# An antibody Fv against a Flavobacterium PH domain-containing protein

Target sequence: MNYSENHIFTYIVEFRGGTYCTQVHAENVEASISKWLDNIKKEKNEIMFLGDKTIHALECQINSPIYPPTQLDRLKNIWFLSLNSKSGSFSINIVKTSNS

Starting Fv: VH: QVQLVQSGAEVKKPGASVKVSCKAFGYTFTKYPVHWVRQAPGQGLEWVGWIVGKLASPRYAQKFQGRVTMTRDTSISTAYMELSRLRSDDTAVYYCARIYVSDDDFSESWGQGTMVTVSS VL: DIQMTQSPSSVSASVGDRVTIACQASQYIDDDLNWYQQRPGKAPQLLIYKASTLDSGVPSRFSGSGSGTDFTLTINSLQPEDFATYYCQQIYEIPLTFGGGTKLEIK

Backbone model:
Amino acid sequence: MNYSENHIFTYIVEFRGGTYCTQVHAENVEASISKWLDNIKKEKNEIMFLGDKTIHALECQINSPIYPPTQLDRLKNIWFLSLNSKSGSFSINIVKTSNS
Amino acid sequence: QVQLVQSGAEVKKPGASVKVSCKAFGYTFTKYPVHWVRQAPGQGLEWVGWIVGKLASPRYAQKFQGRVTMTRDTSISTAYMELSRLRSDDTAVYYCARIYVSDDDFSESWGQGTMVTVSS
Amino acid sequence: DIQMTQSPSSVSASVGDRVTIACQASQYIDDDLNWYQQRPGKAPQLLIYKASTLDSGVPSRFSGSGSGTDFTLTINSLQPEDFATYYCQQIYEIPLTFGGGTKLEIK
């Protein structure tokens, strides 16, 4: 198996007035999205307003053909992604974070 | 079965600080946020802020930003609110509350309240 | 932040009366609204959550309605124990904001 660099991606997520931060390890920003969702599933009770229906809606969006995270204009190593549910929108800023 | 027990009443002079404690029983303390709400005598309820565990940053209402700090000690299942540079209009009952909201569920438990009196 | 406007600020009524209290949100909040009753010297007690669902043990004379921005708490056939202050609270987003309260007084 070829290991490419395993990078740290910091997720800064706004949902219904809460700010939620976590870090995941992934090959690239696209691969990091499912890792992020796995993390918030583990800690779902810390996220106000989150429930199983909302998590399912996020899974569906992540697993279907969707827009990739959008790199912010004139910035390096930062992307934006918006995911939607009946409970509200997730506004997500993703930053590639140095290991050292 | 869920119970929140707060520290006793405090009398403070202007310029001092106060630290109110809120000990939790009957649930997994580290899994849920703690909210703080205050009520000045004869006035309405005012959200002060909240503290969350691993994922969330604490957030404070704008009027308290820079004067309030919320912390927790998970080893004794206790949340704290510290308010500094006290003024007479900080005189209020301060409540801690466990508030849980999801797609289909709502539950809440309130502490008994802690009276903080600020007078010269 | 979502501002909650509650009216009236006070109401005088007699035992047996029907009372209606209104609450308006500054933006759409779906049905994410709670109603609380507070007696003097006590913590607020939940009456209704999600606009219309009575909390366990709450008498059926209490009812809530509304969605979007306009909400109503109705108390049918007032009882002596209903004279208290009532607050709405939005649970749509952080910070969880409250209405200014409605004091229900005996006439």

The site on this PH domain-containing protein spans a loop and strand from Arg16 to Thr22, a polar helix around Glu43, Asn45 and Glu46, a hydrophobic loop carrying Met48 and Phe49, and helical residues Asp52 to Thr54.

Antibody residues are marked HC (heavy chain) or LC (light chain) and numbered sequentially along each chain; unmarked residues belong to the target. All structures and binding effects here are computed predictions, and none has been measured. Each step mutates the reference, the best design so far.

## The strand, helix and hydrophobic loop

What happens with HC L55R, HC V101I and LC I94L? Predicted affinity is about the same, so the reference stays. HC Arg55 trades packing on Tyr20 and Ile47 for salt bridges to Glu43 and Glu46, while HC Lys31 and HC Lys54 lose theirs to Glu43. Gains and losses may cancel. The two conservative mutations preserve their contacts.

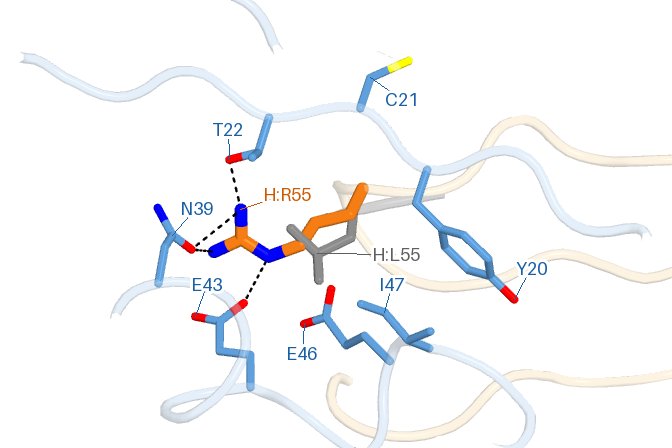
HC L55R near Tyr20, Glu43 and Glu46, with the old side chain gray, the new one orange and target residues blue. In every panel, a dashed line is a polar contact in that particular model; the description keeps to bonds found in a majority of the models.

How do HC V101T and HC S102R fare? They are predicted to be tolerated, but are not kept. Threonine, similar in shape to valine, still rests against Met48 and Phe49. HC Arg102 reaches further than serine, hydrogen-bonding to the backbone of Lys44, Asn45, Ile47 and Leu50. Lost aromatic packing on Asn45 may offset that gain.

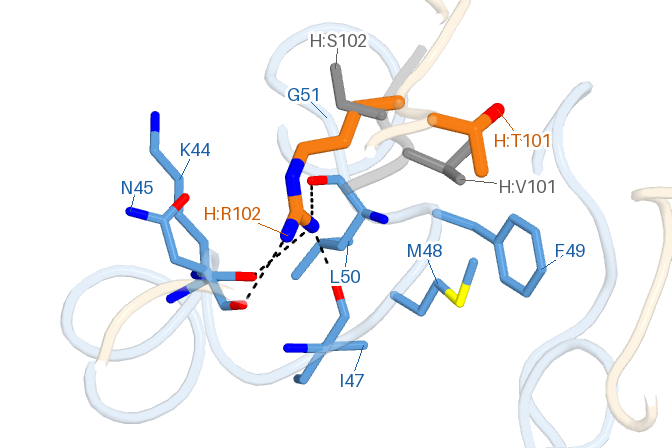
HC S102R and HC V101T beside Asn45, Met48, Phe49 and Leu50.

What about HC K31D, HC V101Q and LC I94Q? The set is predicted to diminish binding and is dropped. HC Asp31 puts a negative charge beside Glu43, replacing a salt bridge. Both glutamines keep their backbone hydrogen bonds, but HC Gln101 loses Met48 and LC Gln94 loses Phe49. No single mutation can be blamed.

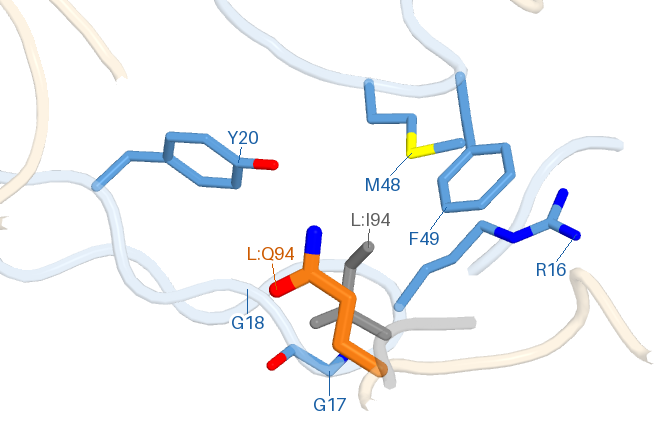
LC I94Q near Arg16, Gly17 and Phe49.

Do HC V52A, HC G53K, HC Y100K and LC I94M make a difference? The predicted effect is roughly neutral, and the reference stands. HC Lys100 gives up tyrosine's hold on Asn45, while HC Ala52 and HC Lys53 pick up contacts with Glu46, perhaps compensating. LC Met94, also hydrophobic, covers Gly17 and Phe49 as isoleucine does.

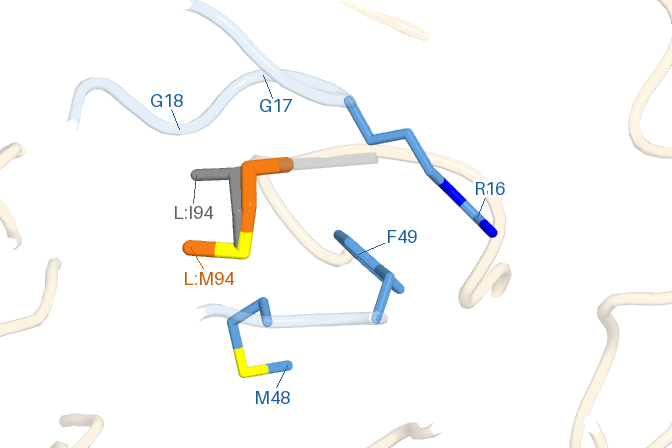
LC I94M beside Arg16, Gly17 and Phe49.

What follows from HC K54R, HC Y100H and HC S102M? Predicted binding hardly changes, so none is kept. HC Arg54 adds a salt bridge to Glu46, HC His100 reproduces tyrosine's contacts with Asn45, and HC Met102 settles against Gly51. Extra contacts need not raise predicted affinity.

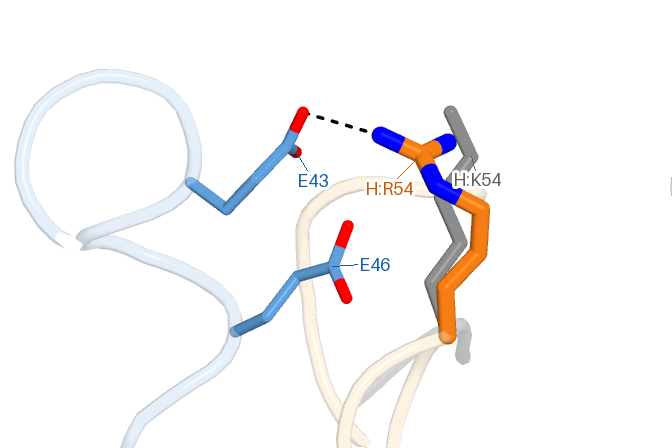
HC K54R facing Glu43 and Glu46.

## CDR-H3, CDR-L3 and their neighbors

How much do HC D105Y and LC I91V matter? They are predicted to be tolerated, leaving the reference in place. This fits their peripheral location: HC position 105 has no lasting target contact with either side chain, and LC position 91 only grazes Arg16 and Phe49.

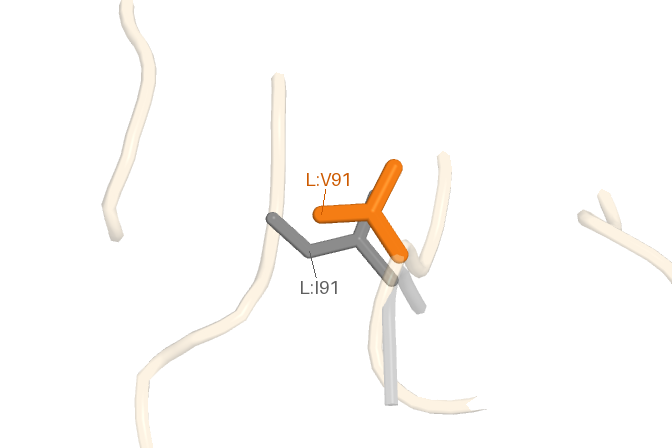
LC I91V, with no target residue close enough to draw.

What do HC H35E, HC Y100S, HC V101F and HC D104I do together? They are predicted to be severely damaging and are discarded. The original residues engage Asn45, Met48 and Phe49 and form a salt bridge with Lys53. The mutant cannot be placed reliably on the target, so there are no new contacts to explain the result.

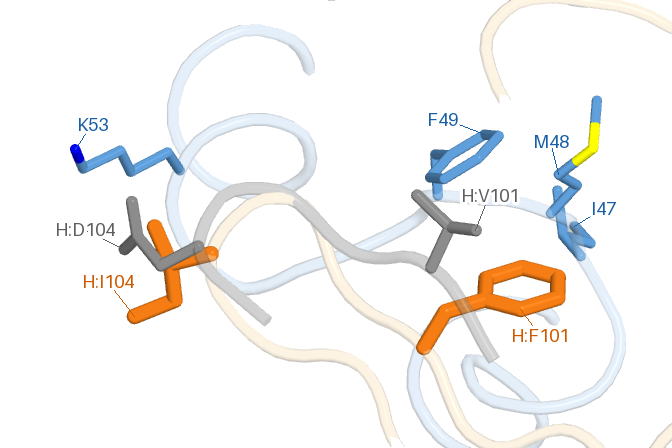
HC V101F and HC D104I, shown with Met48, Phe49 and Lys53.

And HC V52G, HC D105Y, LC Y92H and LC I94Q? They are predicted to boost binding, and all four enter the reference. LC His92 adds a hydrogen bond to Arg16, although LC Gln94 loses Phe49. HC Gly52 still only brushes Glu46, and HC Tyr105 makes no steady contact. Nearby, HC Leu55, HC Ala56 and HC Ser57 gain contacts with Thr22, Glu46 and Thr19, respectively. Glycine may let CDR-H2 settle closer, but its contribution is not isolated.

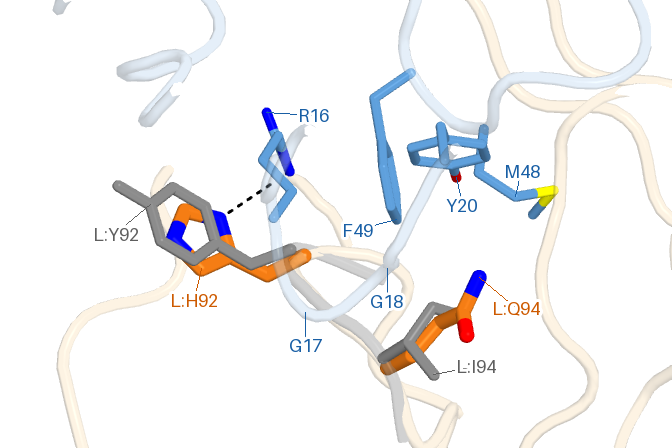
LC I94Q and LC Y92H around Arg16, Gly17 and Phe49.

## Around Glu46 and the Arg16 loop

Where do HC T30V, HC G52S, LC I91W and LC E93D lead? Predicted affinity is lower, and the set is rejected. HC Val30 remains marginal, HC Ser52 bonds to the Glu46 backbone, LC Trp91 engages Arg16 and Phe49, and LC Asp93 leaves Arg16 for Gly17. However, HC Lys31 and HC Ala56 lose backbone hydrogen bonds to Glu46, which may outweigh the additions.

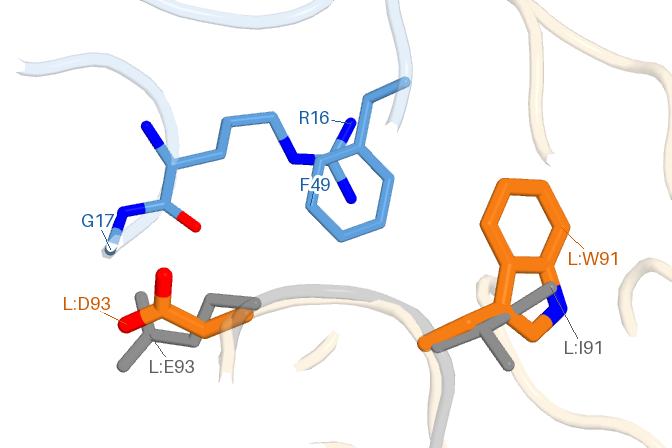
LC E93D and LC I91W near Arg16, Gly17 and Phe49.

What is the effect of HC Y32H, HC G52L and HC G53P? The variant is predicted to bind far more weakly and is dropped. HC His32 lacks tyrosine's hydrogen bond to Asn45. HC Leu52 meets Tyr20 while HC Leu55 loses it, and HC Pro53 touches Glu46 without glycine's backbone hydrogen bond. Added bulk and proline's rigidity plausibly distort CDR-H2.

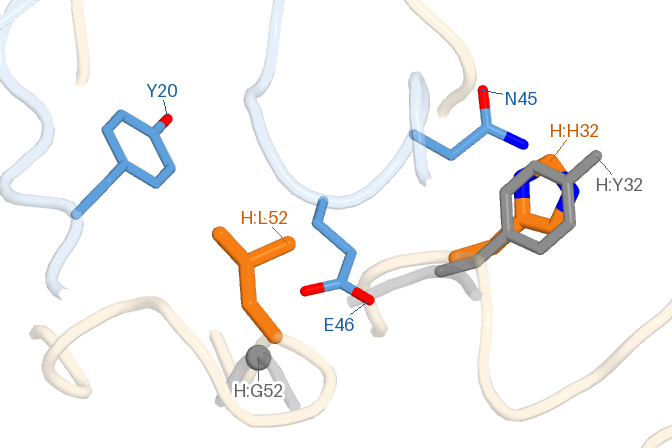
HC Y32H and HC G52L with Tyr20, Asn45 and Glu46.

How does the design respond to HC S57K and LC Q94H? Predicted affinity is higher, and both join the reference. HC Lys57 contacts Thr19 just as serine does. LC His94 keeps the backbone bond to Arg16 and adds packing on Met48, which HC Trp50 releases. A ring against methionine is a plausible source of the gain.

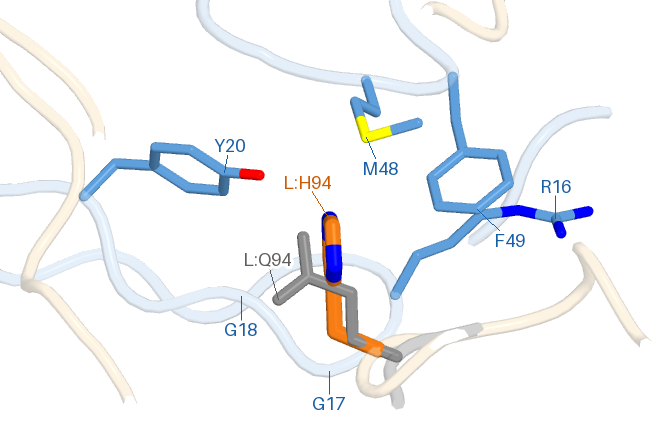
LC Q94H near Arg16, Gly17 and Met48.

What comes of HC K31D with LC I91V? The pair is predicted to be tolerated, but is not adopted. HC Asp31 loses the Glu43 salt bridge and a hydrogen bond to Lys42, yet retains its backbone bond with Glu46. LC Val91 scarcely reaches the target. A positive charge at HC position 31 therefore seems dispensable here.

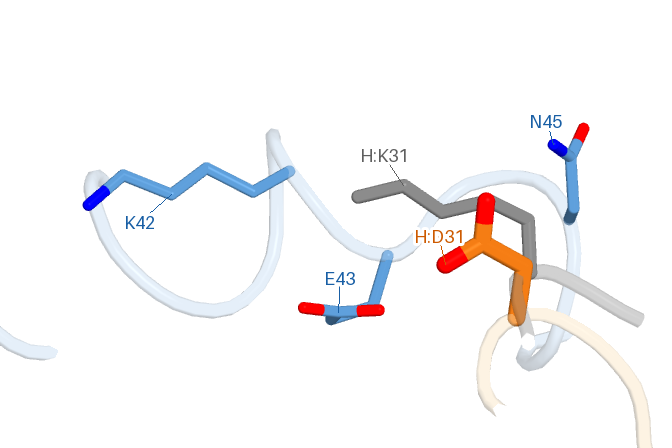
HC K31D beside Lys42, Glu43 and Asn45.

What if HC G52Y, HC L55N, LC I91T and LC E93N are combined? The predicted effect is strongly negative, so the reference holds. HC Asn55 touches only Cys21, giving up leucine's broad contact with Tyr20, Ile40, Ile47 and their neighbors. HC Tyr52 now lies against Tyr20 and Ile47, apparently a poor substitute. Both mutated LC residues contact Arg16, which suggests that the trouble lies in CDR-H2.

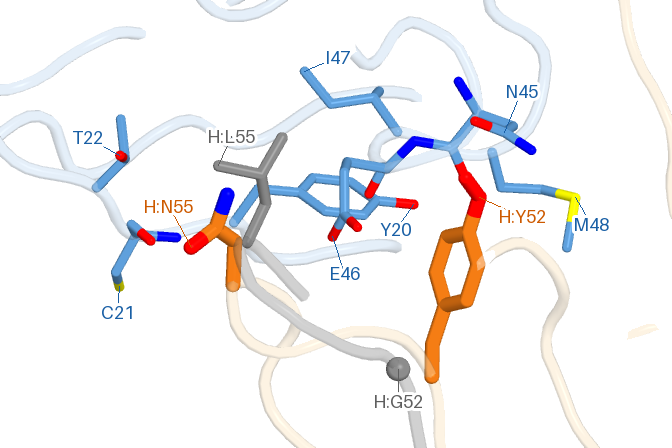
HC L55N and HC G52Y among Tyr20, Cys21, Glu46 and Ile47.

How do HC Y32T and LC I91T compare with the reference? Predicted affinity is much lower, and neither is kept. Short HC Thr32 loses tyrosine's packing and hydrogen bond at Asn45, and CDR-H2 sheds contacts with Thr22, Ile40 and Glu46. LC Thr91 remains at the margin, making the lost tyrosine the likelier cause.

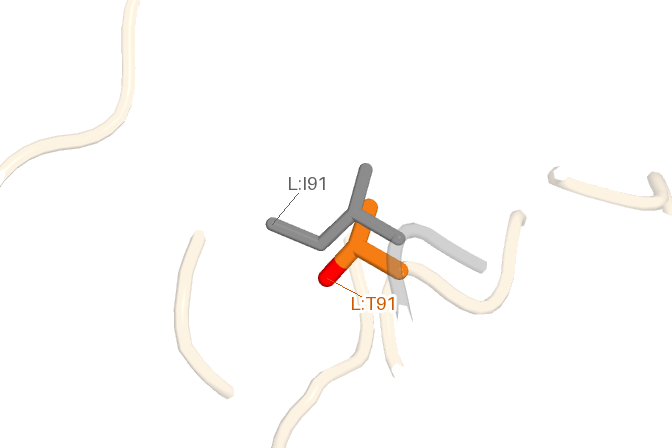
LC I91T, with no target residue near enough to show.

## The hydrophobic loop and the strand edge

What results from HC V101Q, LC I91V and LC H94Q? They are predicted to diminish binding and are set aside. HC Gln101 still touches Met48 and Phe49 but loses the backbone hydrogen bond to Phe49, while LC Gln94 lacks histidine's contact with Met48. Either loss could matter; LC Val91 remains peripheral.

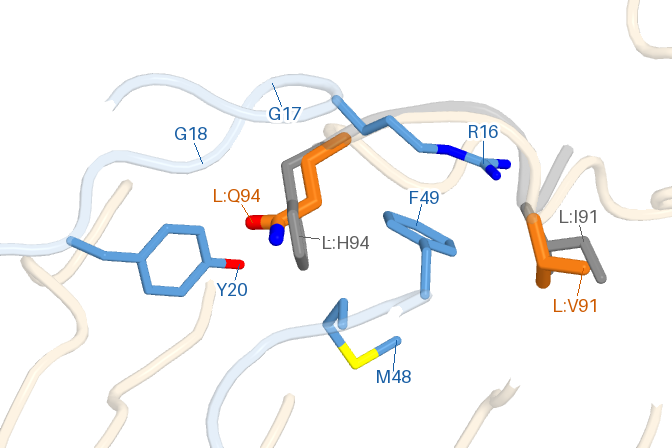
LC H94Q and LC I91V with Arg16, Met48 and Phe49.

Does HC K57S with LC I91V change anything? Predicted affinity stays about level, and the reference is unchanged. Serine preserves the packing and backbone bond with Thr19, and valine again hardly meets the target. This suggests that the earlier gain from HC S57K and LC Q94H owes more to the histidine.

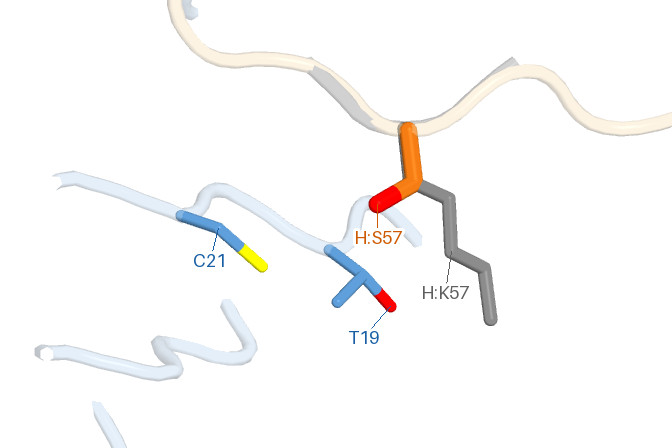
HC K57S alongside Thr19 and Cys21.

What about HC A56G and LC D32Y? The pair is predicted to be highly damaging and is rejected. HC Gly56 loses alanine's packing on Tyr20 and its backbone bond to Glu46. LC Tyr32 lies against Arg16 but cannot form aspartate's salt bridge. Both changes may contribute, and this step cannot separate them.

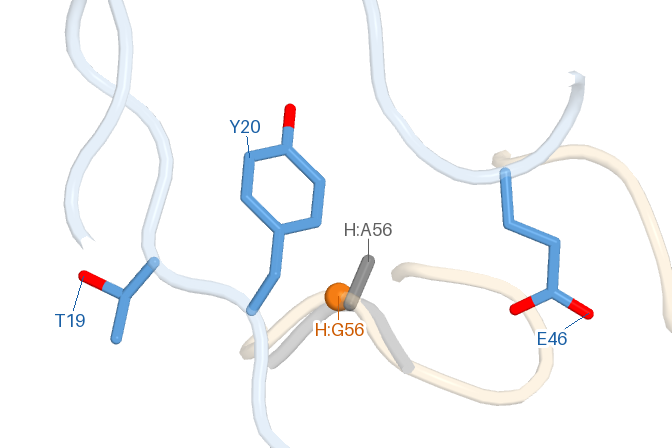
HC A56G near Thr19, Tyr20 and Glu46.

How do HC G53A, HC K57G and HC V101Q fare? The variant is predicted to bind more tightly and becomes the reference. HC Ala53 keeps its backbone bond to Glu46 and adds packing there, while HC Gly57 lets go of Thr19. HC Gln101 retains the Phe49 backbone bond. Both it and LC His94 lose Met48, which LC Ile91 now contacts. Alanine's methyl group may help, but these mixed changes do not clearly explain the gain.

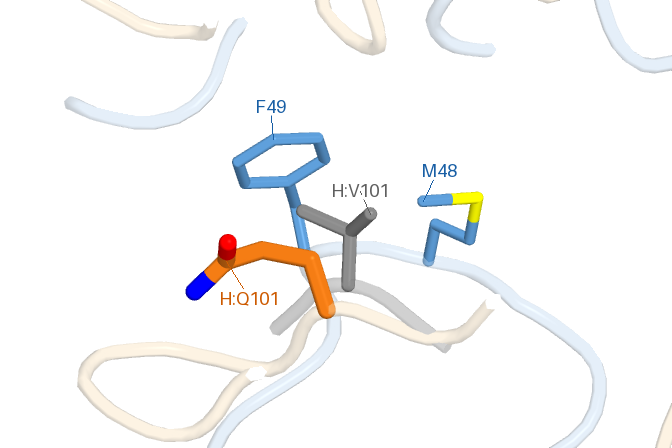
HC V101Q beside Met48 and Phe49.

## The whole interface

This last reference is the best design overall and is predicted to bind far more tightly than the start. It carries V52G, G53A, S57G, V101Q and D105Y in HC, and Y92H and I94H in LC.

Final Fv: VH: QVQLVQSGAEVKKPGASVKVSCKAFGYTFTKYPVHWVRQAPGQGLEWVGWIGAKLAGPRYAQKFQGRVTMTRDTSISTAYMELSRLRSDDTAVYYCARIYQSDDYFSESWGQGTMVTVSS VL: DIQMTQSPSSVSASVGDRVTIACQASQYIDDDLNWYQQRPGKAPQLLIYKASTLDSGVPSRFSGSGSGTDFTLTINSLQPEDFATYYCQQIHEHPLTFGGGTKLEIK

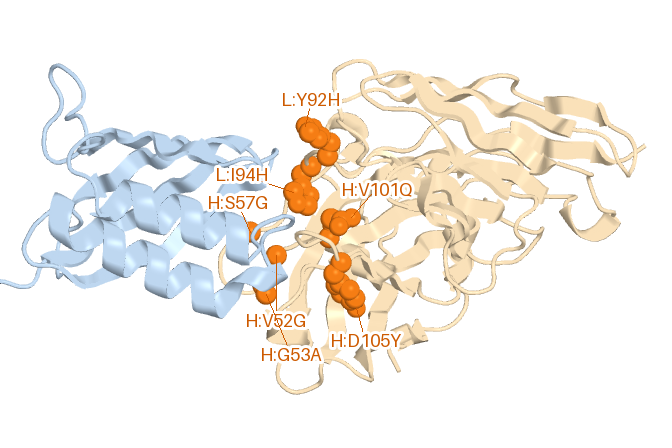
The final complex, with the target pale blue, the antibody pale orange and side chains that differ from the start as orange spheres.

Because mutations come in groups, the preferences at single positions are inferences. Between Tyr20 and Glu46, the predictions favor a compact CDR-H2: HC Gly52, HC Ala53 and HC Ala56 around hydrophobic HC Leu55, with backbone hydrogen bonds to Cys21 and Glu46. At Asn45 they favor HC Tyr32, whose side chain can both pack and hydrogen-bond.

Around Arg16, they favor acidic LC Asp32, hydrogen-bonding LC His92 and the ring of LC His94. HC position 101 accepts valine, isoleucine, threonine and, in some combinations, glutamine; every tolerated version keeps the backbone bond to Phe49.

The largest predicted losses accompany leucine or tyrosine at HC position 52, HC Pro53, HC Asn55, HC Gly56, replacement of HC Tyr32 or LC Asp32, and the combined change of HC His35 and CDR-H3, so these are best avoided. Extra salt bridges to the acidic helix bring no clear predicted benefit. Close fit and preserved backbone hydrogen bonds appear to matter more.